A binder for this site on a clan AA aspartic protease from Planctomycetales has to satisfy mixed chemistry. Strand backbone offers hydrogen bonds, nonpolar side chains offer packing, and acidic groups nearby are costly to bury without a partner. All structures and outcomes here come from computation, and none from experiment.

Target sequence: MNGIVDDSRRALVDLRVGRTESEQPSTITVWVDTAFDGFLVFPRTMIEDLGLDQEALAEAILADGRHVTLESYGCHVEWFGKTVAAQVIANEGQLPLLGTELLAEHRLVVDYAARTVALD

Starting minibinder, 70 residues: RRPEITDFRKDSPTIYSFLIDGIPTRVRHRWEGGKGVLFRVIEAKEALSFNQIVEIIGFYLPRALREAAQ

At the start, the binder's fourth strand pairs with target E55, L57 and E59, while its helix lies against target F36, L70 and I89. Each variant is built on and compared with the reference, the best design so far. Target residues are always labelled as such; all others belong to the binder.

## Variant 1: F39→Y and G58→R

Strand residue F39 packs on target A56 and A58 and pairs its backbone with target L57 and E59. G58, in the helix, grazes target Q87. The takeaway is that predicted binding deteriorates sharply.

Y39 packs on target L57 and hydrogen-bonds to target E59, while R58 forms a salt bridge with target E101. The new polar contacts may not repay the lost packing on the alanines, though neither change is isolated.

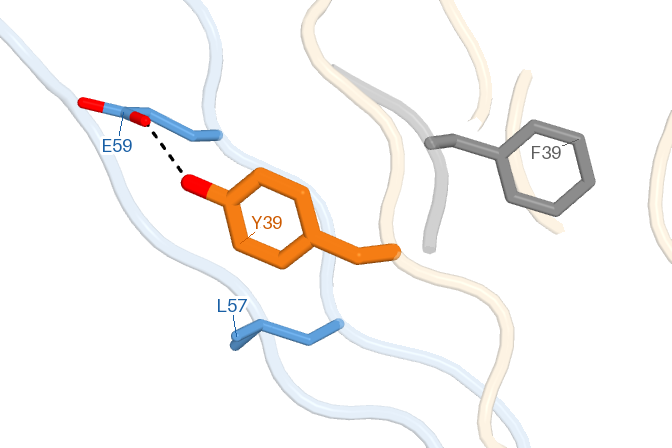
F39→Y near target L57 and E59, with the old binder laid onto the new pose, the old side chain gray, the new one orange and target residues blue. These views use one predicted model apiece and draw its polar contacts as dashes; the discussion ignores those that don't recur across predictions.

## Variant 2: A47→P and V54→A

Loop residue A47 rests on target A63, and V54 in the helix packs on target F36 and I89. In the prediction, this pair underperforms the reference by a wide margin.

P47 only brushes target L62 and A63. A54 keeps target I89 but loses target F36, so the smaller side chain plausibly leaves a nonpolar gap. The proline may also contribute.

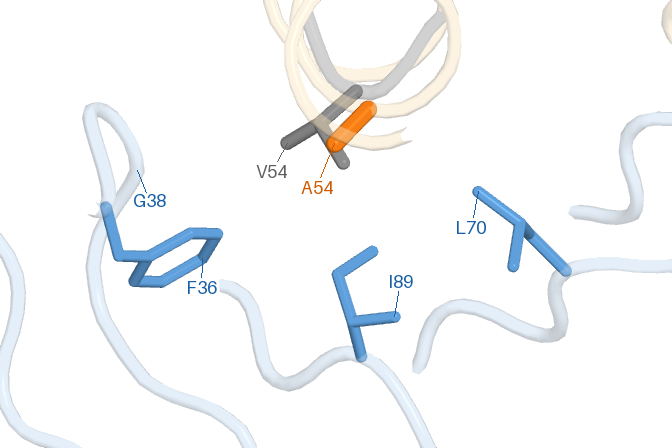
V54→A with target F36, G38, L70 and I89.

## Variant 3: R40→M

R40, on the strand, packs against target E59 and forms a salt bridge with it. Predicted affinity for the variant goes up, and it becomes the reference.

The binder shifts so that M40 packs on target A58 and takes over the backbone bonds to target L57 and E59, while L38 pairs with target E55 and L57. R2 loses its salt bridge to target E101. Methionine probably suits this new strand alignment because it lays a flexible, nonpolar chain on alanine.

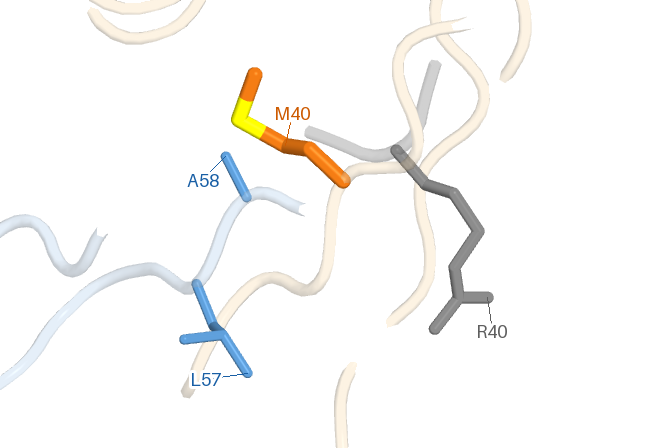
R40→M near target L57 and A58, with the old binder laid onto the new pose.

## Variant 4: R2→Y and I57→Y

R2, in a loop, now touches target A35, and I57 in the helix packs on target A58, L70 and I89. Against the reference, modelled binding is judged far worse.

Y2 still touches target A35. Y57 spreads onto target A56, E71 and S72 and hydrogen-bonds to target A56, L57 and S72. These added contacts do not explain the loss; the ring may crowd the site, or removing the arginine may matter.

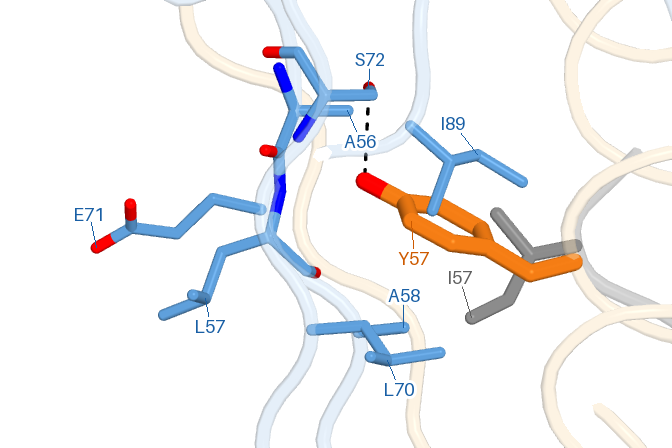
I57→Y with target A56, L57, A58, L70, E71, S72 and I89.

## Variant 5: L48→Y and P62→K

Loop residue L48 lightly touches target L62 and A63, and P62 in the helix packs on target F39 and E101. The result is a steep decline in expected binding.

The variant cannot be placed reliably on the target, so its contacts are unknown. Replacing proline could alter the helix's shape, but the tyrosine could equally be responsible.

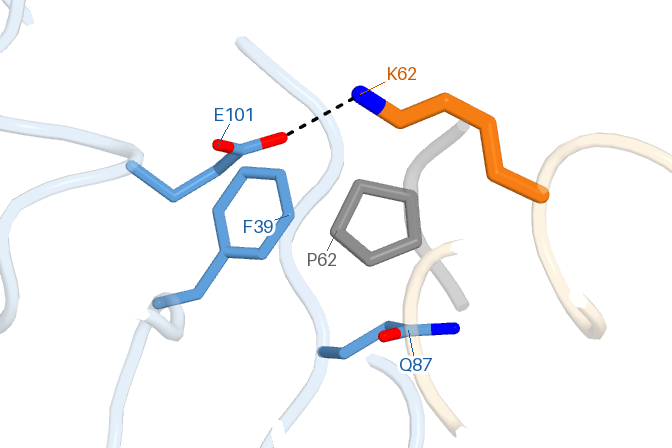
P62→K with target F39, Q87 and E101.

## Variant 6: L38→R and R66→M

L38 pairs its backbone with target E55 and L57, and R66 in the helix forms a salt bridge with target E101. This pair is predicted to underperform the reference.

R38 packs on target L57 and forms a salt bridge with target E59, while M66 has no lasting contact. The binder shifts, and M40 loses its backbone bond to target L57. Disturbed strand pairing is a likely cost, alongside the lost R66 bridge.

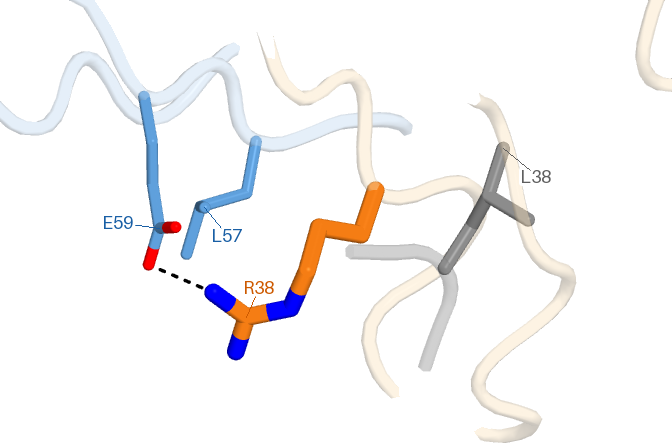
L38→R near target L57 and E59, with the old binder laid onto the new pose.

## Variant 7: I57→L and F59→Q

In the helix, I57 packs on target A58, L70 and I89, while F59 skims target D37 and G38. Predicted affinity goes down a long way.

L57 keeps the same partners, Q59 grazes target D37, and L61 loses target Q87. Such small differences hardly account for the drop. Leucine's shape may fit less well, or phenylalanine may support the binder's own fold.

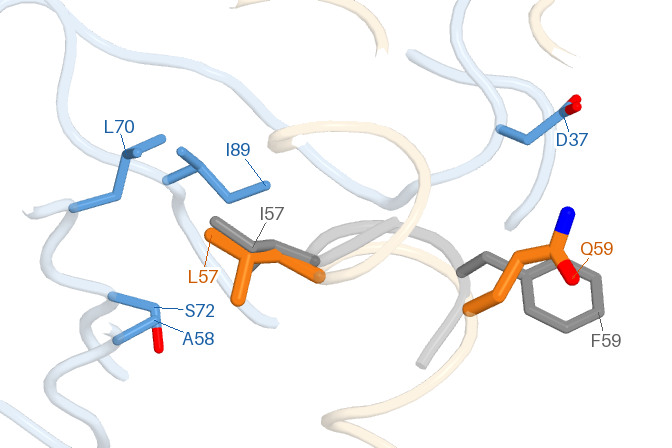
I57→L and F59→Q with target D37, A58, L70, S72 and I89.

## Variant 8: I57→M

Here I57, which sits on target A58, L70 and I89, changes alone. The variant's computed binding is judged worse than that of the reference.

M57 keeps those partners and also reaches target A56, L57, E71 and S72. As with tyrosine, wider contact brings no benefit. The site seems to prefer isoleucine's compact, branched shape, which fits all the variants at this position.

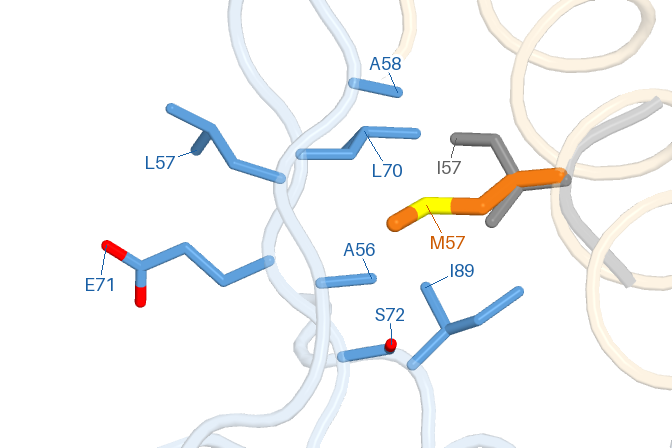
I57→M with target A56, L57, A58, L70, E71, S72 and I89.

## Variant 9: M40→K and L61→S

M40 pairs with the target strand and covers target A58, while L61 in the helix packs on target A56 and Q87. The upshot is that predicted binding deteriorates greatly.

No dependable pose emerges. Both changes put polar groups where nonpolar ones packed, which could explain the loss, but their shares cannot be separated.

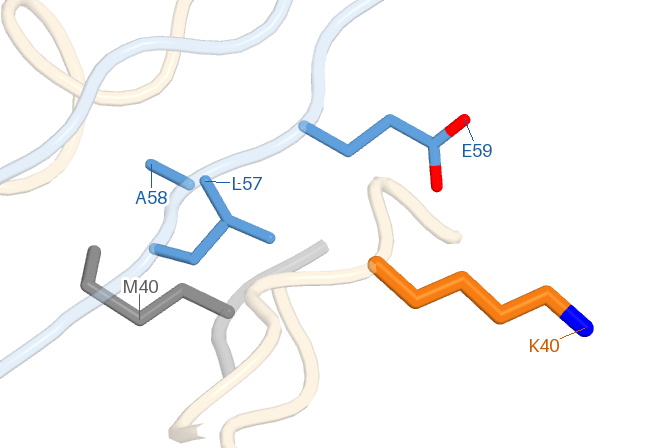
M40→K near target L57, A58 and E59, with the variant laid onto the earlier design's pose.

## Variant 10: N51→S

N51, in the helix, hydrogen-bonds to target A35 and D37 in the starting design but has no steady contact in the current reference. The variant matches the reference in the prediction and is not carried forward.

S51 also stays clear of the target, so in this pose there is probably little to gain or lose.

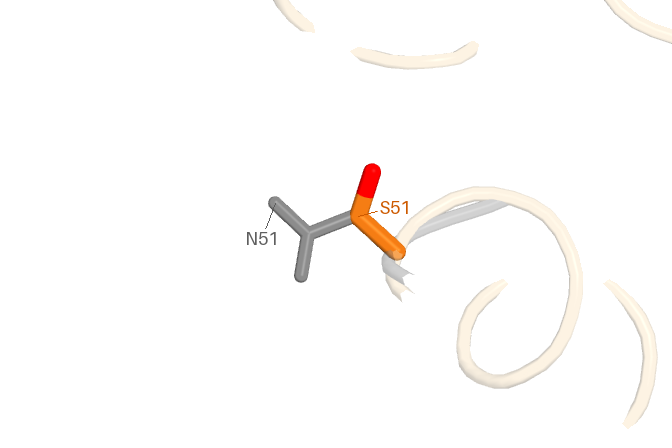
N51→S, with no target residue close enough to be drawn.

## Variant 11: M40→Q and E55→F

M40 lies on target A58 within the paired strand. E55, in the helix, hydrogen-bonds to the backbone of target D37 while sitting near its like charge. Expected affinity falls steeply.

The model gives no trustworthy placement. Any relief of charge repulsion is apparently outweighed, perhaps by the polar residue at 40 or the bulky ring at 55.

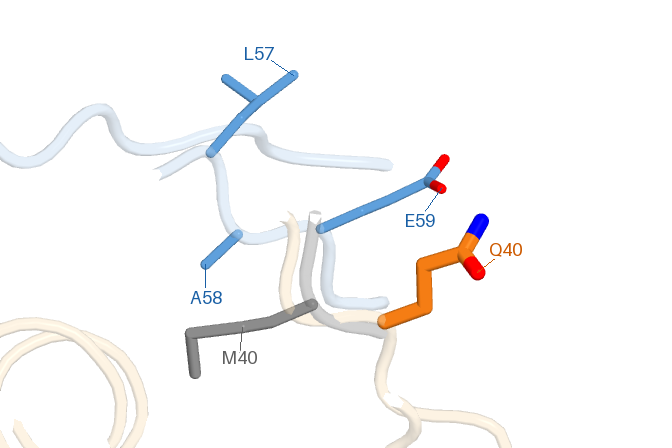
M40→Q near target L57, A58 and E59, with the variant laid onto the earlier design's pose.

## Variant 12: M40→F

M40 packs on target A58 and pairs its backbone with target L57 and E59. Compared with the reference, this variant's modelled binding is much worse.

F40 keeps all of these contacts and adds target A56, so lost contacts are not the explanation. Being nonpolar is apparently not enough, and a rigid ring may fit less well than a flexible chain.

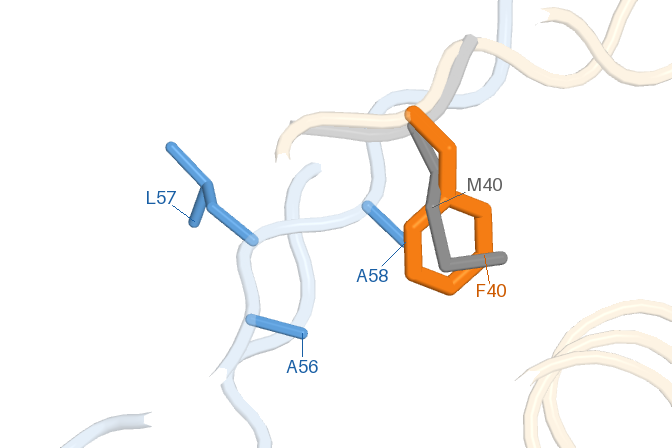
M40→F with target A56, L57 and A58.

## Variant 13: M40→Q and A47→P

M40 sits over target A58 in the strand pairing, and A47 rests on target A63. The takeaway here is that predicted binding weakens.

P47 keeps the loop contact. Q40 hydrogen-bonds to target E59, the binder shifts, and positions 38 and 40 lose their backbone pairing. Some starting contacts return, including the R2 salt bridge, but they seem not to compensate.

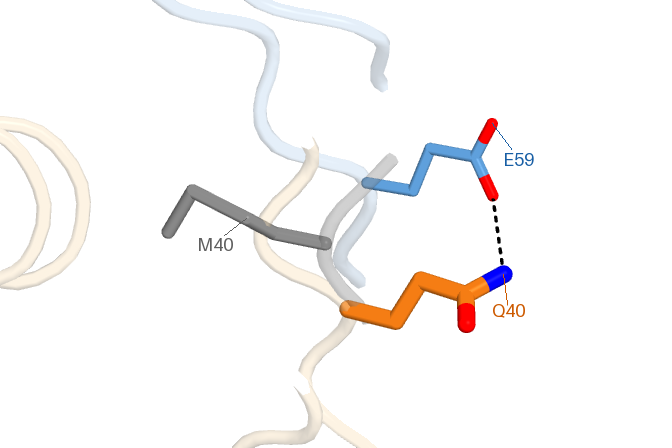
M40→Q beside target E59, with the old binder laid onto the new pose.

## Variant 14: M40→Q

The same change is now made alone, again replacing the methionine on target A58. In the computed comparison, it trails the reference by a wide margin.

Q40 again bonds to target E59, with the same loss of pairing. Glutamine resembles methionine in size, so polarity is the likely cause. A47→P seems to soften the loss in variant 13, for no reason evident in the contacts, which hints that V54→A is the costlier change in variant 2.

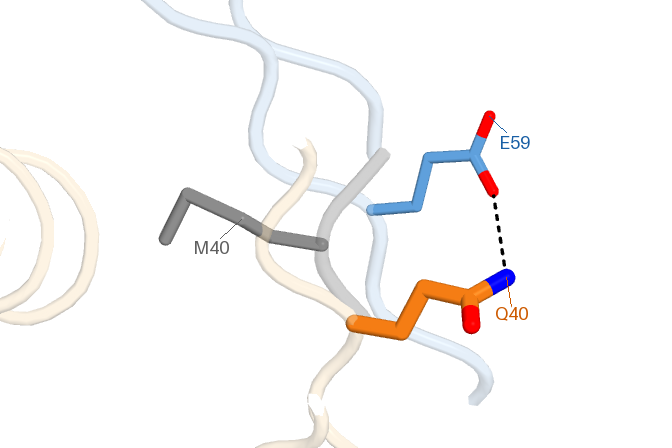
M40→Q as a single change beside target E59, with the old binder laid onto the new pose.

## Variant 15: V37→I and E46→W

Strand residue V37 packs on target A56, and loop residue E46 has no steady contact. Predicted affinity rises, and both changes enter the reference.

I37 reaches target Q54 as well as target A56, while W46 stays off the target. The binder shifts: R2 regains target E101, F50 packs on target F36, and E55 leaves the like-charged target D37. Fuller packing and less repulsion may both help, but neither change can be credited alone.

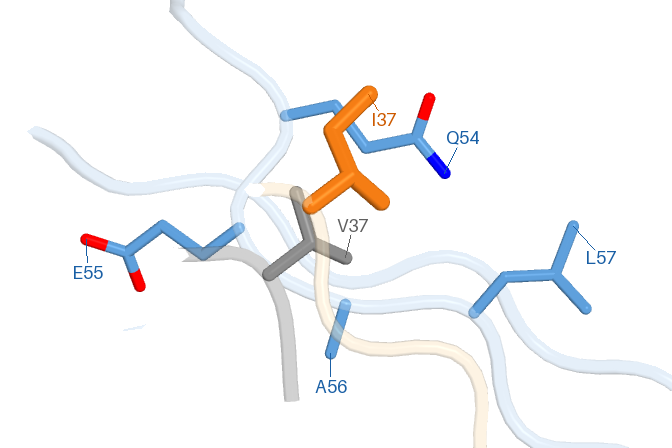
V37→I with target Q54, E55, A56 and L57.

## Variant 16: V54→T and L65→R

In the helix, V54 packs on target F36 and I89, and L65 has no persistent partner on the target. Expected binding is judged far worse than for the new reference.

The binder's position becomes uncertain. Threonine keeps valine's shape but brings a hydroxyl to a nonpolar patch, a plausible penalty, although R65 may share the blame.

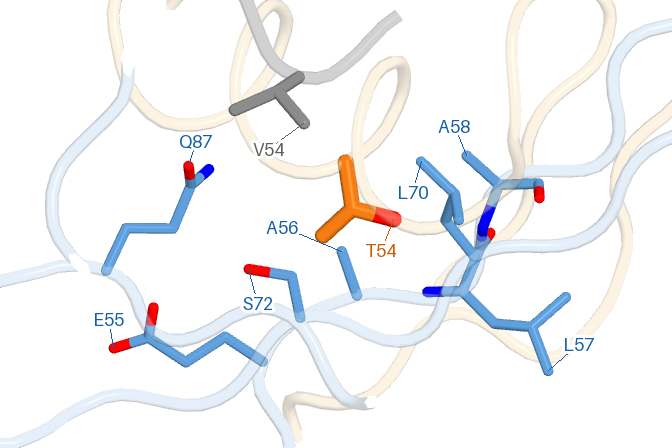
V54→T near target E55, A56, L57, A58, L70, S72 and Q87, with the variant laid onto the earlier design's pose.

## Variant 17: G58→R

G58, in the helix, makes only glancing contact with target Q87. The upshot is that predicted binding holds about steady, and the reference is kept.

R58 packs on target F39 and forms a salt bridge with target E101, a gain perhaps offset by the cost of ordering and desolvating arginine. This points to F39→Y as the problem in variant 1, though the reference differs.

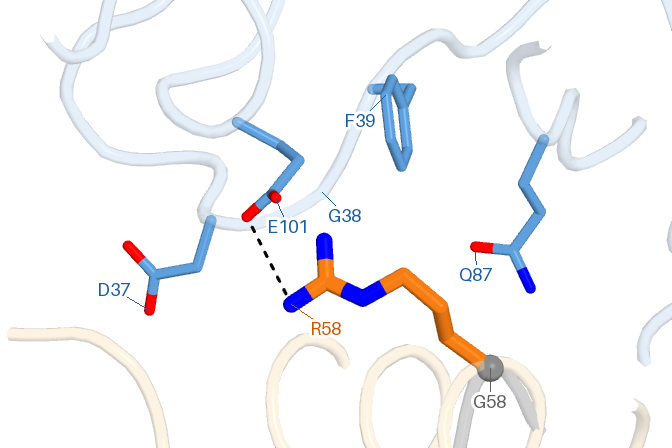
G58→R with target D37, G38, F39, Q87 and E101.

## Variant 18: L38→E and I53→V

L38 pairs with target E55 and L57 and packs on target A56, while I53 in the helix touches target L70. The pair is predicted to fall far short of the reference.

No convincing pose is found. Glutamate could be repelled by the target's acidic strand, and valine shortens the reach toward target L70; either could matter.

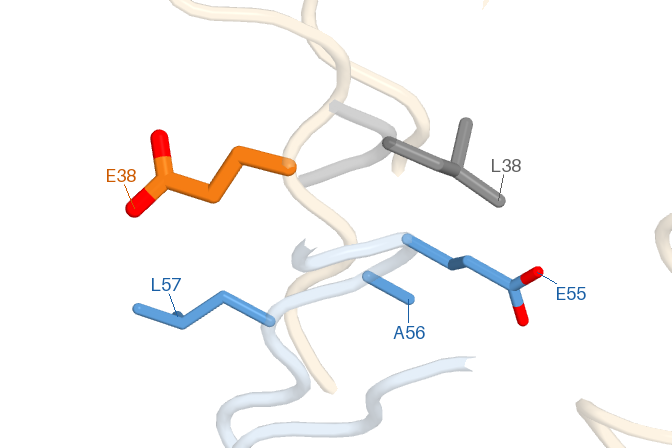
L38→E near target E55, A56 and L57, with the variant laid onto the earlier design's pose.

## What this target wants

The best design is variant 15, carrying V37→I, R40→M and E46→W. It is predicted to bind far better than the start, and its interface is modelled with confidence.

Final sequence: RRPEITDFRKDSPTIYSFLIDGIPTRVRHRWEGGKGILFMVIEAKWALSFNQIVEIIGFYLPRALREAAQ

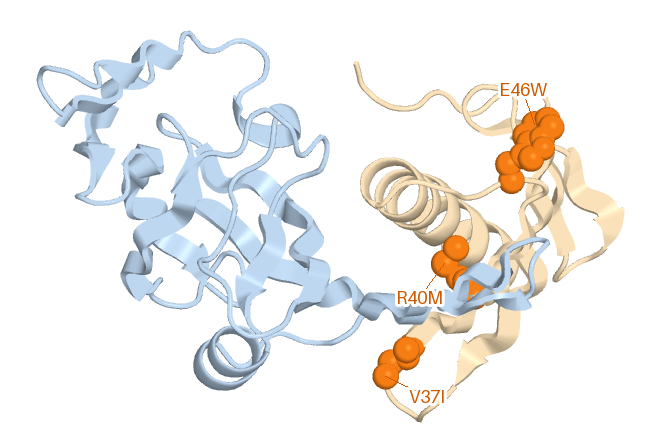
The whole final complex, with the target pale blue, the binder pale orange and side chains that differ from the start as orange spheres.

The predictions favor a strand whose backbone, at L38, M40 and I42, pairs with target E55, L57, E59 and I61, and whose nonpolar side chains cover target A56, A58 and A60. The clearest preference is for flexible, nonpolar methionine at 40 over arginine, glutamine or phenylalanine. Isoleucine at 37 and leucine at 38 are also favored, on evidence from paired changes only.

On the helix, F50, I53, V54 and I57 cover the patch formed by target F36, L70 and I89. The predictions favor keeping these nonpolar and closely fitted, especially isoleucine at 57. R2 and N51 supply polar contacts to target E101 and D37, although their individual value in the final pose is untested.

The predictions argue against polar groups on the packing face, oversized side chains at 40 or 57, and trading strand pairing for a side-chain salt bridge or hydrogen bond.